Student: An exposed tryptophan on a strand stands out on this target, with three consecutive arginines in a loop close by. The target is UPF0102 protein JCR33_24365 from Acuticoccus, and the binder is a 69-residue minibinder.
Target sequence: MVTVPLGVGRAAPFFPVPAGRSRRTSAERRRSYDFGLAAERDAAHFLRAGGYAILRQRFKGRSGEIDLVAQRDDTVAFVEVKARRRGWDGLDALDWRKQARISAAADEWLAAHPVYAGYCQRYDIALVWPGGAIEYLENAFEHVESGGW
Starting template: NKEIEEALQKIYVALLYLLMELKKEYRRSSGEVKEKFKEMIEIVKDALKDVSDLLDILEEIEEIEEEEQ

Computed backbone of the complex, before any changes:
């Protein structure tokens, strides 16, 4: 039941420059992407173990992206996966602009998949701790109209 | 330390749940009440950043202790 987090590897103390975002190289940005990809796979596994069918991974709409689209019973869940790692506070998943973009992408996905039109729609967050342990936050936000926040 | 880490993780998750509920209340409210929920939301966001910093420091401490082994 309780999982033991593993560190993000053995690194010398990372003290990002306090002045804004430290200048990240292209390689550092790609490494961050790869870490998030691993968290996405862990979240998909977690959802399957919980009885969800994974309908889509990495849906890219015109206005935003959805990390996972999952279905269980009469619910379609649009899941944002957030890997908690050093230097990142996780708040961007709860930002109104991000939520609006996820909402718009969800609308696009549903329009393309009318079989789910009658399903309950839910927006969830899968928080992934170092080591792969997951805290799953059902109904993390409600649909957000773009431009209103 | 495992106990400190577990405590910080629980606090982080609790703050996330609180933030989620505050944002729902913010959307349902209007006028002066809505502005107070907005104020609460910003305070909780700052708390999440502080707890995130504590988790980062704890990870650093653990790396230092492992190197001393």
């Amino acid at each position: 039941m309780v999982t033991v987090p593993l560190g993000v590897g053995r690194a010398a103390p990372f003290f990002p420059v306090p002045a804004g975002r430290s200048r990240r190289t292209s390689a550092e940005r790609r490494r961050s992407y790869d870490f998030g990809l691993a968290a996405e796979r862990d979240a998909a596994h977690f959802l399957r173990a919980g009885g969800y069918a994974i309908l889509r991974q990495r849906f890219k709409g015109r206005s935003g992206e959805i990390d996972l689209v999952a279905q269980r019973d009469d619910t379609v869940a649009f899941v944002e996966v957030k890997a908690r790692r050093r230097g990142w506070d996780g708040l961007d998943a709860l930002d109104w602009r991000k939520q609006a973009r996820i909402s718009a992408a969800a609308d696009e996905w549903l329009a393309a998949h009318p079989v789910y039109a009658g399903y309950c729609q839910r927006y969830d967050i899968a928080l992934v701790w170092p080591g792969g342990a997951i805290e799953y936050l059902e109904n993390a936000f409600e649909h957000v109209e773009s431009g209103g926040w | 330390n495992k106990e400190i880490e577990e405590a910080l993780q629980k606090i982080y998750v609790a703050l996330l749940y609180l933030l989620m509920e505050l944002k729902k209340e913010y959307r349902r409210s209007s006028g002066e009440v809505k502005e107070k929920f907005k104020e609460m939301i910003e305070i909780v966001k700052d708390a999440l950043k502080d707890v995130s910093d504590l988790l980062d420091i704890l990870e650093e401490i653990e790396e230092i202790e492992e190197e001393e082994q």
How does the template meet that tryptophan?

Tutor: It is the target's Trp129, and the binder's Gln9, Tyr12 and Leu55 all touch it. Binder helix 1 runs on past target Glu135 and Leu137 towards Trp96, while helix 2 faces Arg84 and Arg86. The structures are computed, and each change in binding is a prediction, not a measurement.

Student: Take a mutant with four mutations: Gln9 to Met, Leu16 to Met, Tyr26 to Phe and Leu48 to Met. In the template, these residues touch target Trp129, Leu137, Trp96 and Leu91, respectively.

Tutor: Predicted binding is weaker, so the template stays as it is. Met9 and Met48 keep their contacts and Met16 adds Leu94, but Phe26 loses Trp96. Polar contacts from the unchanged Lys24, Arg27 and Arg28 also vanish, which may be the cost. The four mutations can't be judged separately.

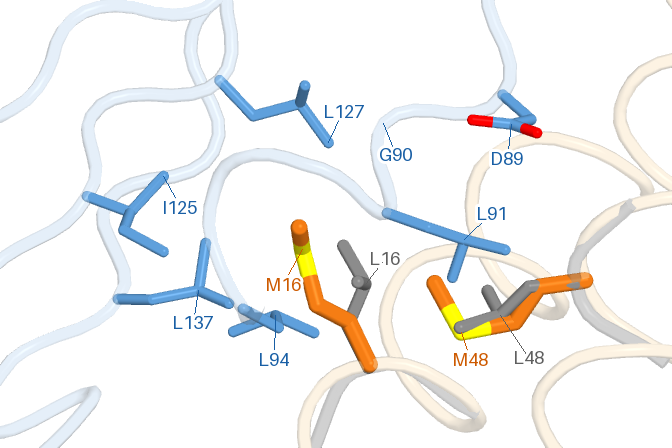
Leu16 to Met and Leu48 to Met near target Leu91, Leu94 and Leu137, with old side chains gray, new ones orange and target residues blue. These views use one predicted model apiece and draw its polar contacts as dashes; only those that persist from model to model count as bonds in the text.

Student: Next, Tyr12 to Asp with Glu60 to Arg. Tyr12 packs against target Leu127 and Trp129 and hydrogen-bonds to the backbone of Asp89; Glu60 touches Phe15.

Tutor: This pair is predicted to be deleterious, and neither mutation is kept. Asp12 forms a salt bridge with target Arg84 but also sits near Glu135, another negative charge, and the greasy contacts are gone. Arg60 finds no steady partner. The whole pose differs, so the blame can't be divided.

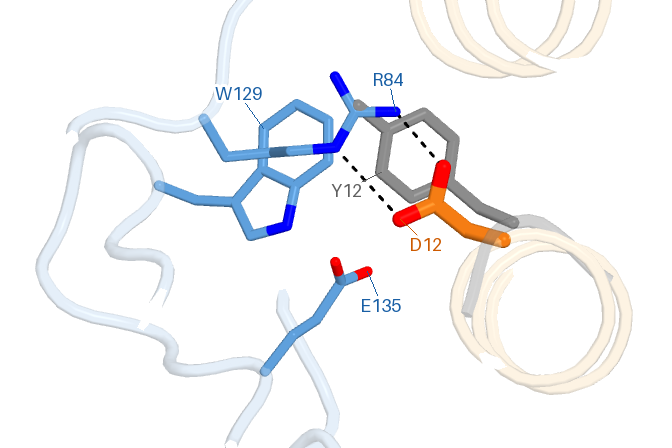
Tyr12 to Asp near target Arg84, Trp129 and Glu135.

Student: What about Tyr12 to Phe alone? It removes only the hydroxyl.

Tutor: It is expected to enhance affinity, and Phe12 enters the template. The hydrogen bond to Asp89 disappears, while the packing on target Leu127 and Trp129 remains. A purely nonpolar ring probably suits this greasy patch better.

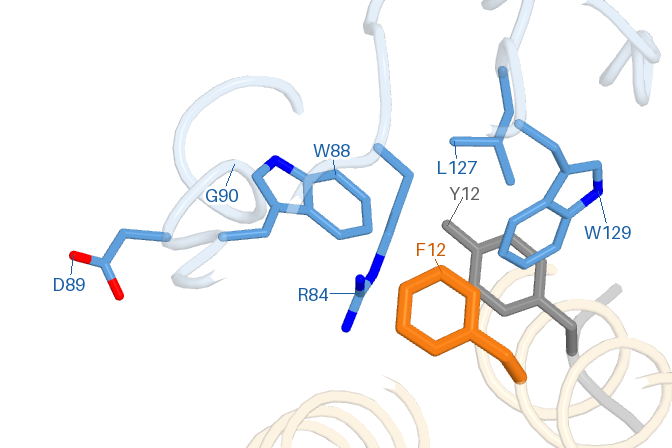
Tyr12 to Phe near target Leu127 and Trp129.

Student: Now Lys49 to Arg, on helix 2. In the current template, Lys49 has no steady target contact.

Tutor: The predicted effect is neutral, and the template keeps Lys49. Arg49 only grazes target Leu91. Swapping one positive side chain for another changes little here.

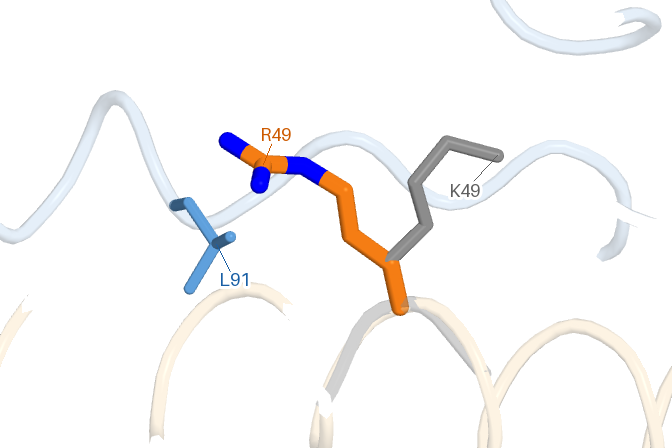
Lys49 to Arg near target Leu91.

Student: Then Val13 to His, on helix 1, where Val13 packs against target Glu135.

Tutor: That mutation is predicted to destabilize the complex, so Val13 stays. His13 touches both Glu135 and Leu137, yet neighbouring Tyr17 loses Leu137 and Lys23 loses its hydrogen bond to the backbone of Leu94. The bulkier, more polar side chain may disturb its neighbours, though Lys24 and Lys49 do gain contacts.

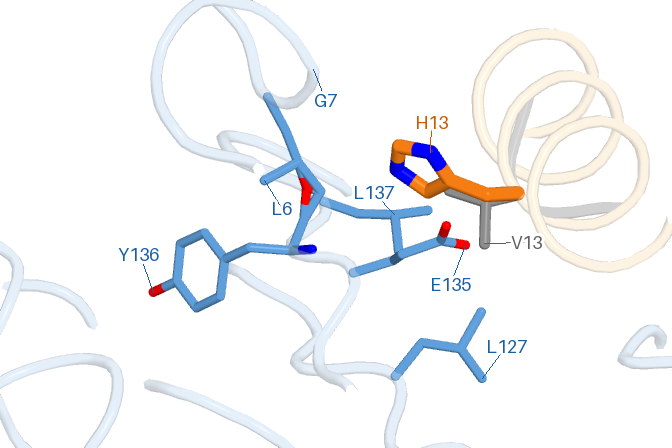
Val13 to His near target Glu135 and Leu137.

Student: Further along helix 1, consider Met20 to Ile. Met20 packs on target Leu137 and Ala140.

Tutor: Predicted binding is stronger, and Ile20 joins the template. It keeps both contacts and adds target Leu94. That extra nonpolar contact is a likely reason.

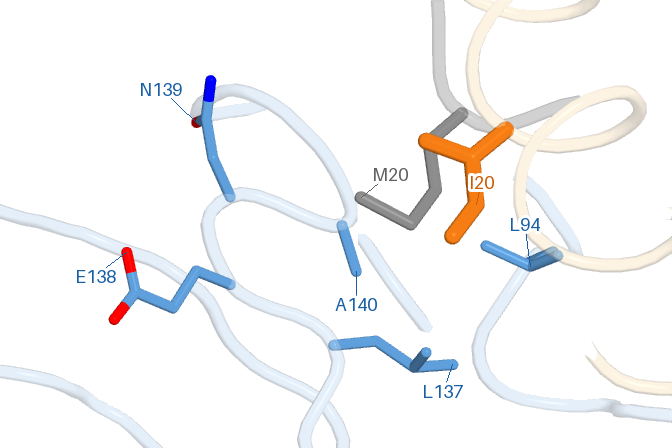
Met20 to Ile near target Leu94, Leu137 and Ala140.

Student: Next come Arg27 to Gln and Ser52 to Thr. Arg27 packs on target Trp96 and hydrogen-bonds to the backbone of Glu142 and His143. Ser52 packs on Trp88 and hydrogen-bonds to Arg84 through both its side chain and its backbone.

Tutor: The pair is expected to reduce affinity greatly, and the template is unchanged. Gln27 has no steady contact, and Thr52 keeps only the backbone hydrogen bond. The pose shifts too, costing Phe12, Ile20 and Tyr26 some of their packing. Losing the long, charged arginine probably matters, but the pair doesn't isolate it.

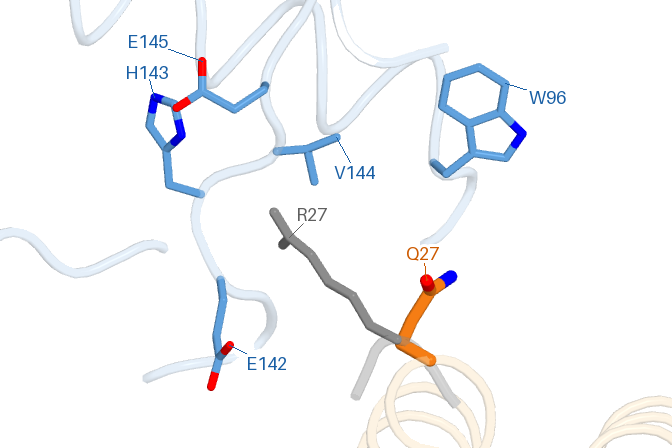
Arg27 to Gln near target Trp96, Glu142 and His143.

Student: A broader mutant has Phe12 to Glu, Lys49 to Pro, Ser52 to Asn and Glu60 to Ile. Phe12 now touches target Arg84, Trp88, Leu127 and Trp129, and Ser52 has the contacts just described. Lys49 has none, and Glu60 only brushes Arg86.

Tutor: The predicted effect is strongly negative, and all four are dropped. The model doesn't settle on a reliable position for this mutant, so it offers no new contacts to interpret. A charged Glu12 would be a poor match for two tryptophans and a leucine, but the other three mutations may contribute.

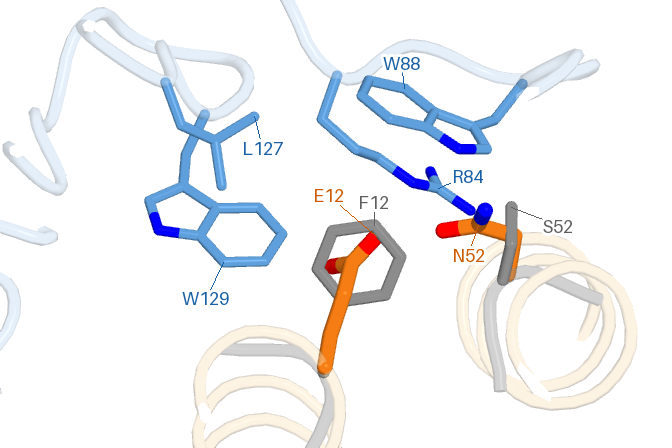
Phe12 to Glu and Ser52 to Asn, laid onto the earlier pose, near target Arg84, Trp88, Leu127 and Trp129.

Student: Another set of four: Gln9 to Lys, Lys23 to Met, Leu48 to Ile and Lys49 to Arg. Gln9 packs on target Trp129. Lys23 packs on Leu94 and hydrogen-bonds to its backbone. Leu48 and Lys49 lack steady contacts.

Tutor: Together they are predicted to be beneficial, and all four enter the template. Lys9 still covers Trp129, Met23 spans Leu94 and Trp96, Ile48 reaches Trp88 and Leu91, and Arg49 packs on Leu91. More nonpolar contact may explain the gain. The pose shifts as well, and no single mutation can claim the credit.

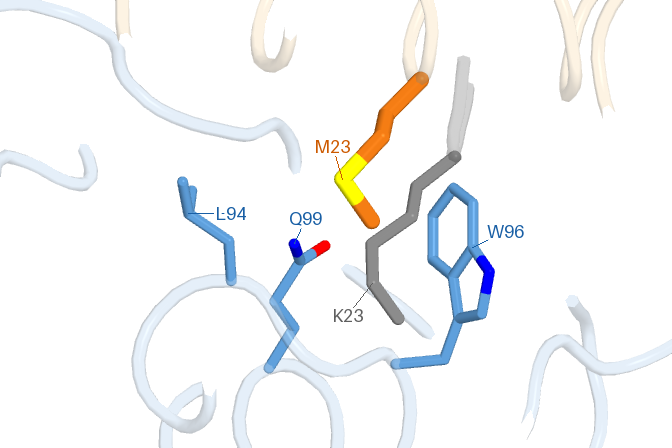
Lys23 to Met near target Leu94 and Trp96.

Student: Suppose Arg27 becomes Gly while Arg49 returns to Lys. Arg27 still holds Trp96 and the backbone of Glu142 and His143, and Arg49 packs on Leu91.

Tutor: This mutant is predicted to bind less well, so both arginines stay. Neither Gly27 nor Lys49 makes a steady contact, and Ile48 loses Trp88. Glycine has no side chain to replace what Arg27 does, though the change at 49 could also play a part.

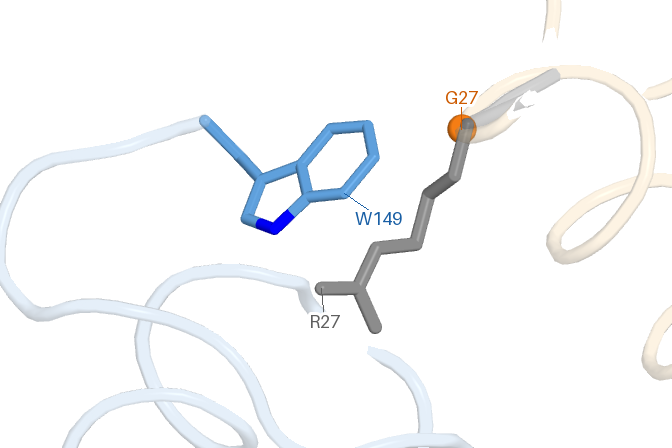
Arg27 to Gly near target Trp149.

Student: Glu60 to Ala, then, by itself. Glu60 barely meets target Arg86.

Tutor: It is predicted to make no real difference, and the template retains Glu60. Ala60 meets Arg86 just as lightly. The negative charge at this position seems to contribute little.

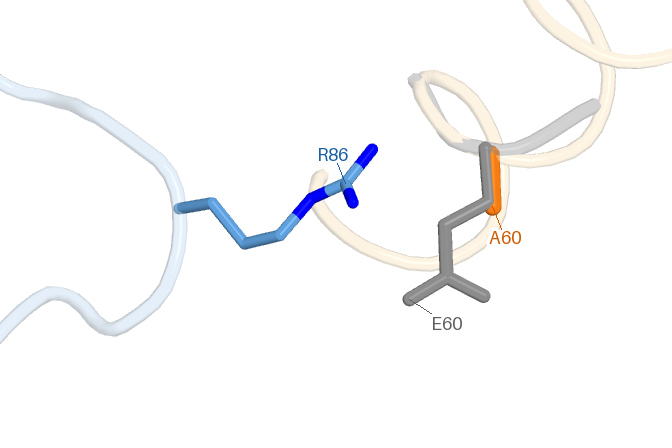
Glu60 to Ala near target Arg86.

Student: Now Leu16 to Phe, Lys24 to Phe, Tyr26 to Glu and Asp56 to Glu. Leu16 packs on target Leu137, Lys24 hydrogen-bonds to the backbone of Asn139, and Tyr26 packs on Trp96. Asp56 pairs with Arg84, touches Arg86 and hydrogen-bonds to the backbone of Gly87.

Tutor: Predicted binding is much weaker, and none is carried forward. Phe16 gains Leu94, but Phe24 and Glu26 have no steady contacts, and Glu56 keeps only Arg86. The pose shifts, and several polar and packing contacts are lost together, so the damage can't be assigned to one mutation.

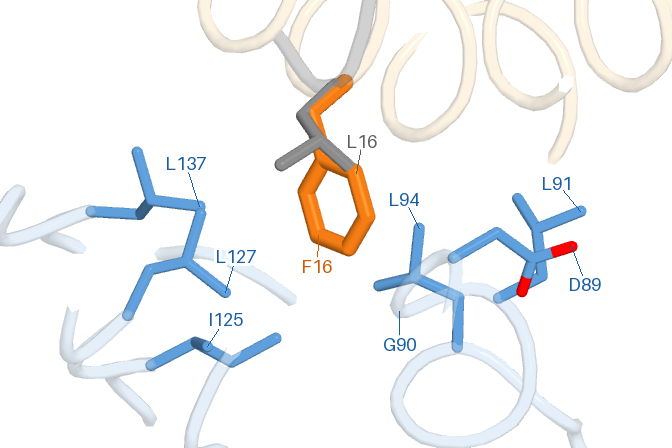
Leu16 to Phe near target Leu91, Leu94 and Leu137.

Student: Can Asp56 to Gly test that position alone?

Tutor: Yes, and it is predicted to be deleterious; Asp56 stays. Gly56 barely reaches Arg84 and Arg86, and the salt bridge is gone. The likely reason is the loss of a negative side chain facing the target's arginines.

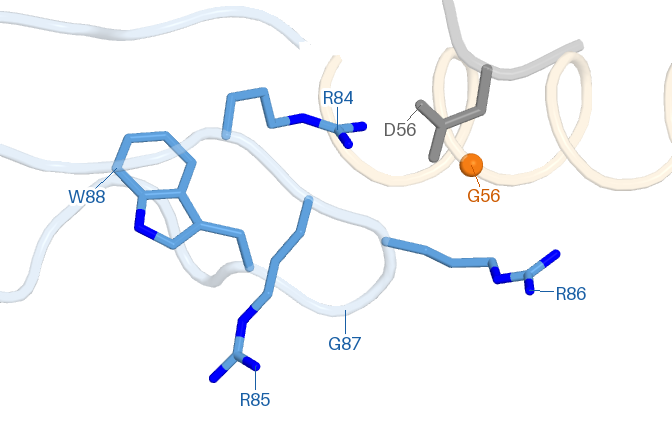
Asp56 to Gly near target Arg84, Arg86 and Gly87.

Student: Next, Arg27 to His with Leu55 to Ile. Arg27's contacts are unchanged, and Leu55 packs on target Arg84 and Trp129.

Tutor: The pair is predicted to destabilize the complex severely, and the template remains. His27 still packs on Trp96 but loses the backbone hydrogen bonds, while Ile55 keeps both of Leu55's contacts. The shorter side chain at 27 is a plausible cause, but Met23, Tyr26 and Ile48 also lose packing.

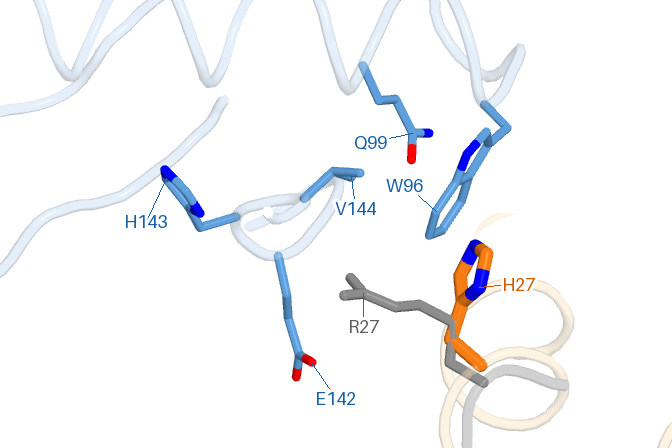
Arg27 to His near target Trp96, Glu142 and His143.

Student: And Glu42 to Gln with Asp56 to Ser? Glu42 has no steady contact, and Asp56 has its usual three partners.

Tutor: The mutant is expected to show reduced affinity, so neither is adopted. Gln42 also touches nothing steadily. Ser56 keeps Arg86 but loses the salt bridge with Arg84 and the hydrogen bond to Gly87. Loss of charge at 56 fits the glycine result, although the pose shifts here.

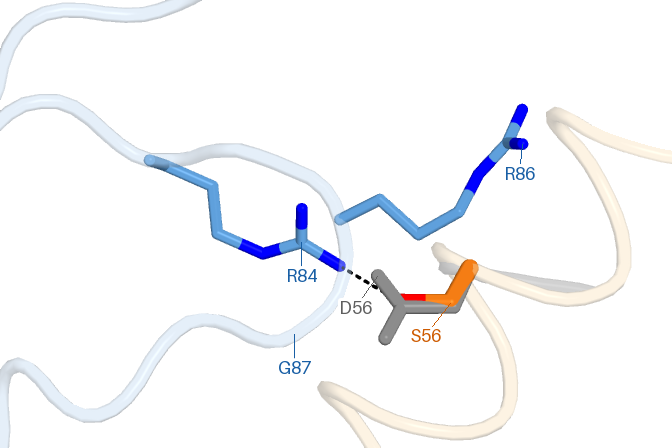
Asp56 to Ser near target Arg84, Arg86 and Gly87.

Student: Finally for helix 1's middle, Tyr17 to Arg, paired with Val44 to Thr. Tyr17 hydrogen-bonds to target Glu135 and packs on Leu137; Val44 has no steady contact.

Tutor: The predicted effect is positive, and both mutations join the template. Arg17 keeps Leu137, forms a salt bridge with Glu135 and hydrogen-bonds to the backbone of Tyr136. A positive charge opposite Glu135 is the likely benefit. Thr44 touches nothing steadily, but its share remains untested.

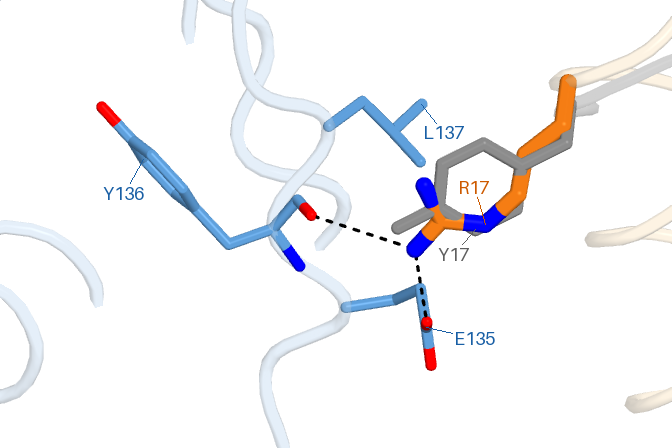
Tyr17 to Arg near target Glu135, Tyr136 and Leu137.

Student: Which design is the overall best?

Tutor: This last template, which is predicted to bind far more strongly than the starting one.
Final design: NKEIEEALKKIFVALLRLLIELMKEYRRSSGEVKEKFKEMIEITKDAIRDVSDLLDILEEIEEIEEEEQ

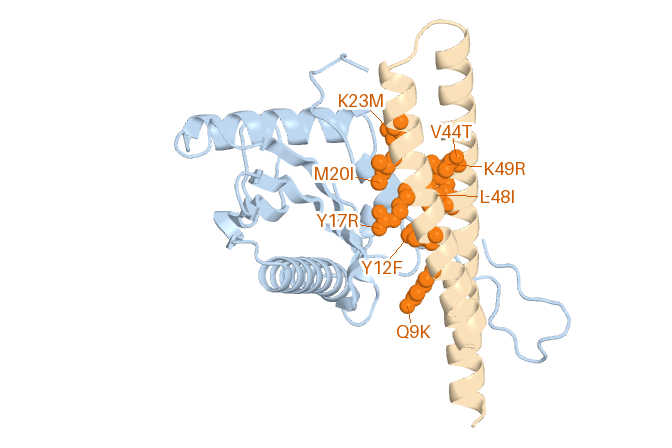
The whole final complex, with target pale blue, binder pale orange and the changed side chains as orange spheres.

Student: So what does this target want from a binder?

Tutor: The predictions favor a nonpolar aromatic at binder position 12, against target Trp88, Leu127 and Trp129. Phe beats Tyr there in a clean comparison, and both mutants with an acid fare worse, though each carries other changes. Ile at 20 is favored over Met beside Leu94, Leu137 and Ala140, and Val at 13 over His.

Charge matters at the edges. Asp56 suits Arg84 and Arg86: Gly is worse alone, and Ser and Glu are worse in combinations. Arg27 looks valuable for Trp96 and the backbone of Glu142 and His143, since Gln, Gly and His all do worse, but never alone. Arg17 probably suits Glu135.

Met23, Ile48 and Arg49 form a promising nonpolar-leaning group around Leu94, Trp96 and Leu91, with their separate shares unknown; Lys49 to Arg alone was neutral earlier. Position 60 tolerates Ala. What to avoid is an acid near Glu135 or among the tryptophans, and the loss of Asp56's charge or Arg27's reach.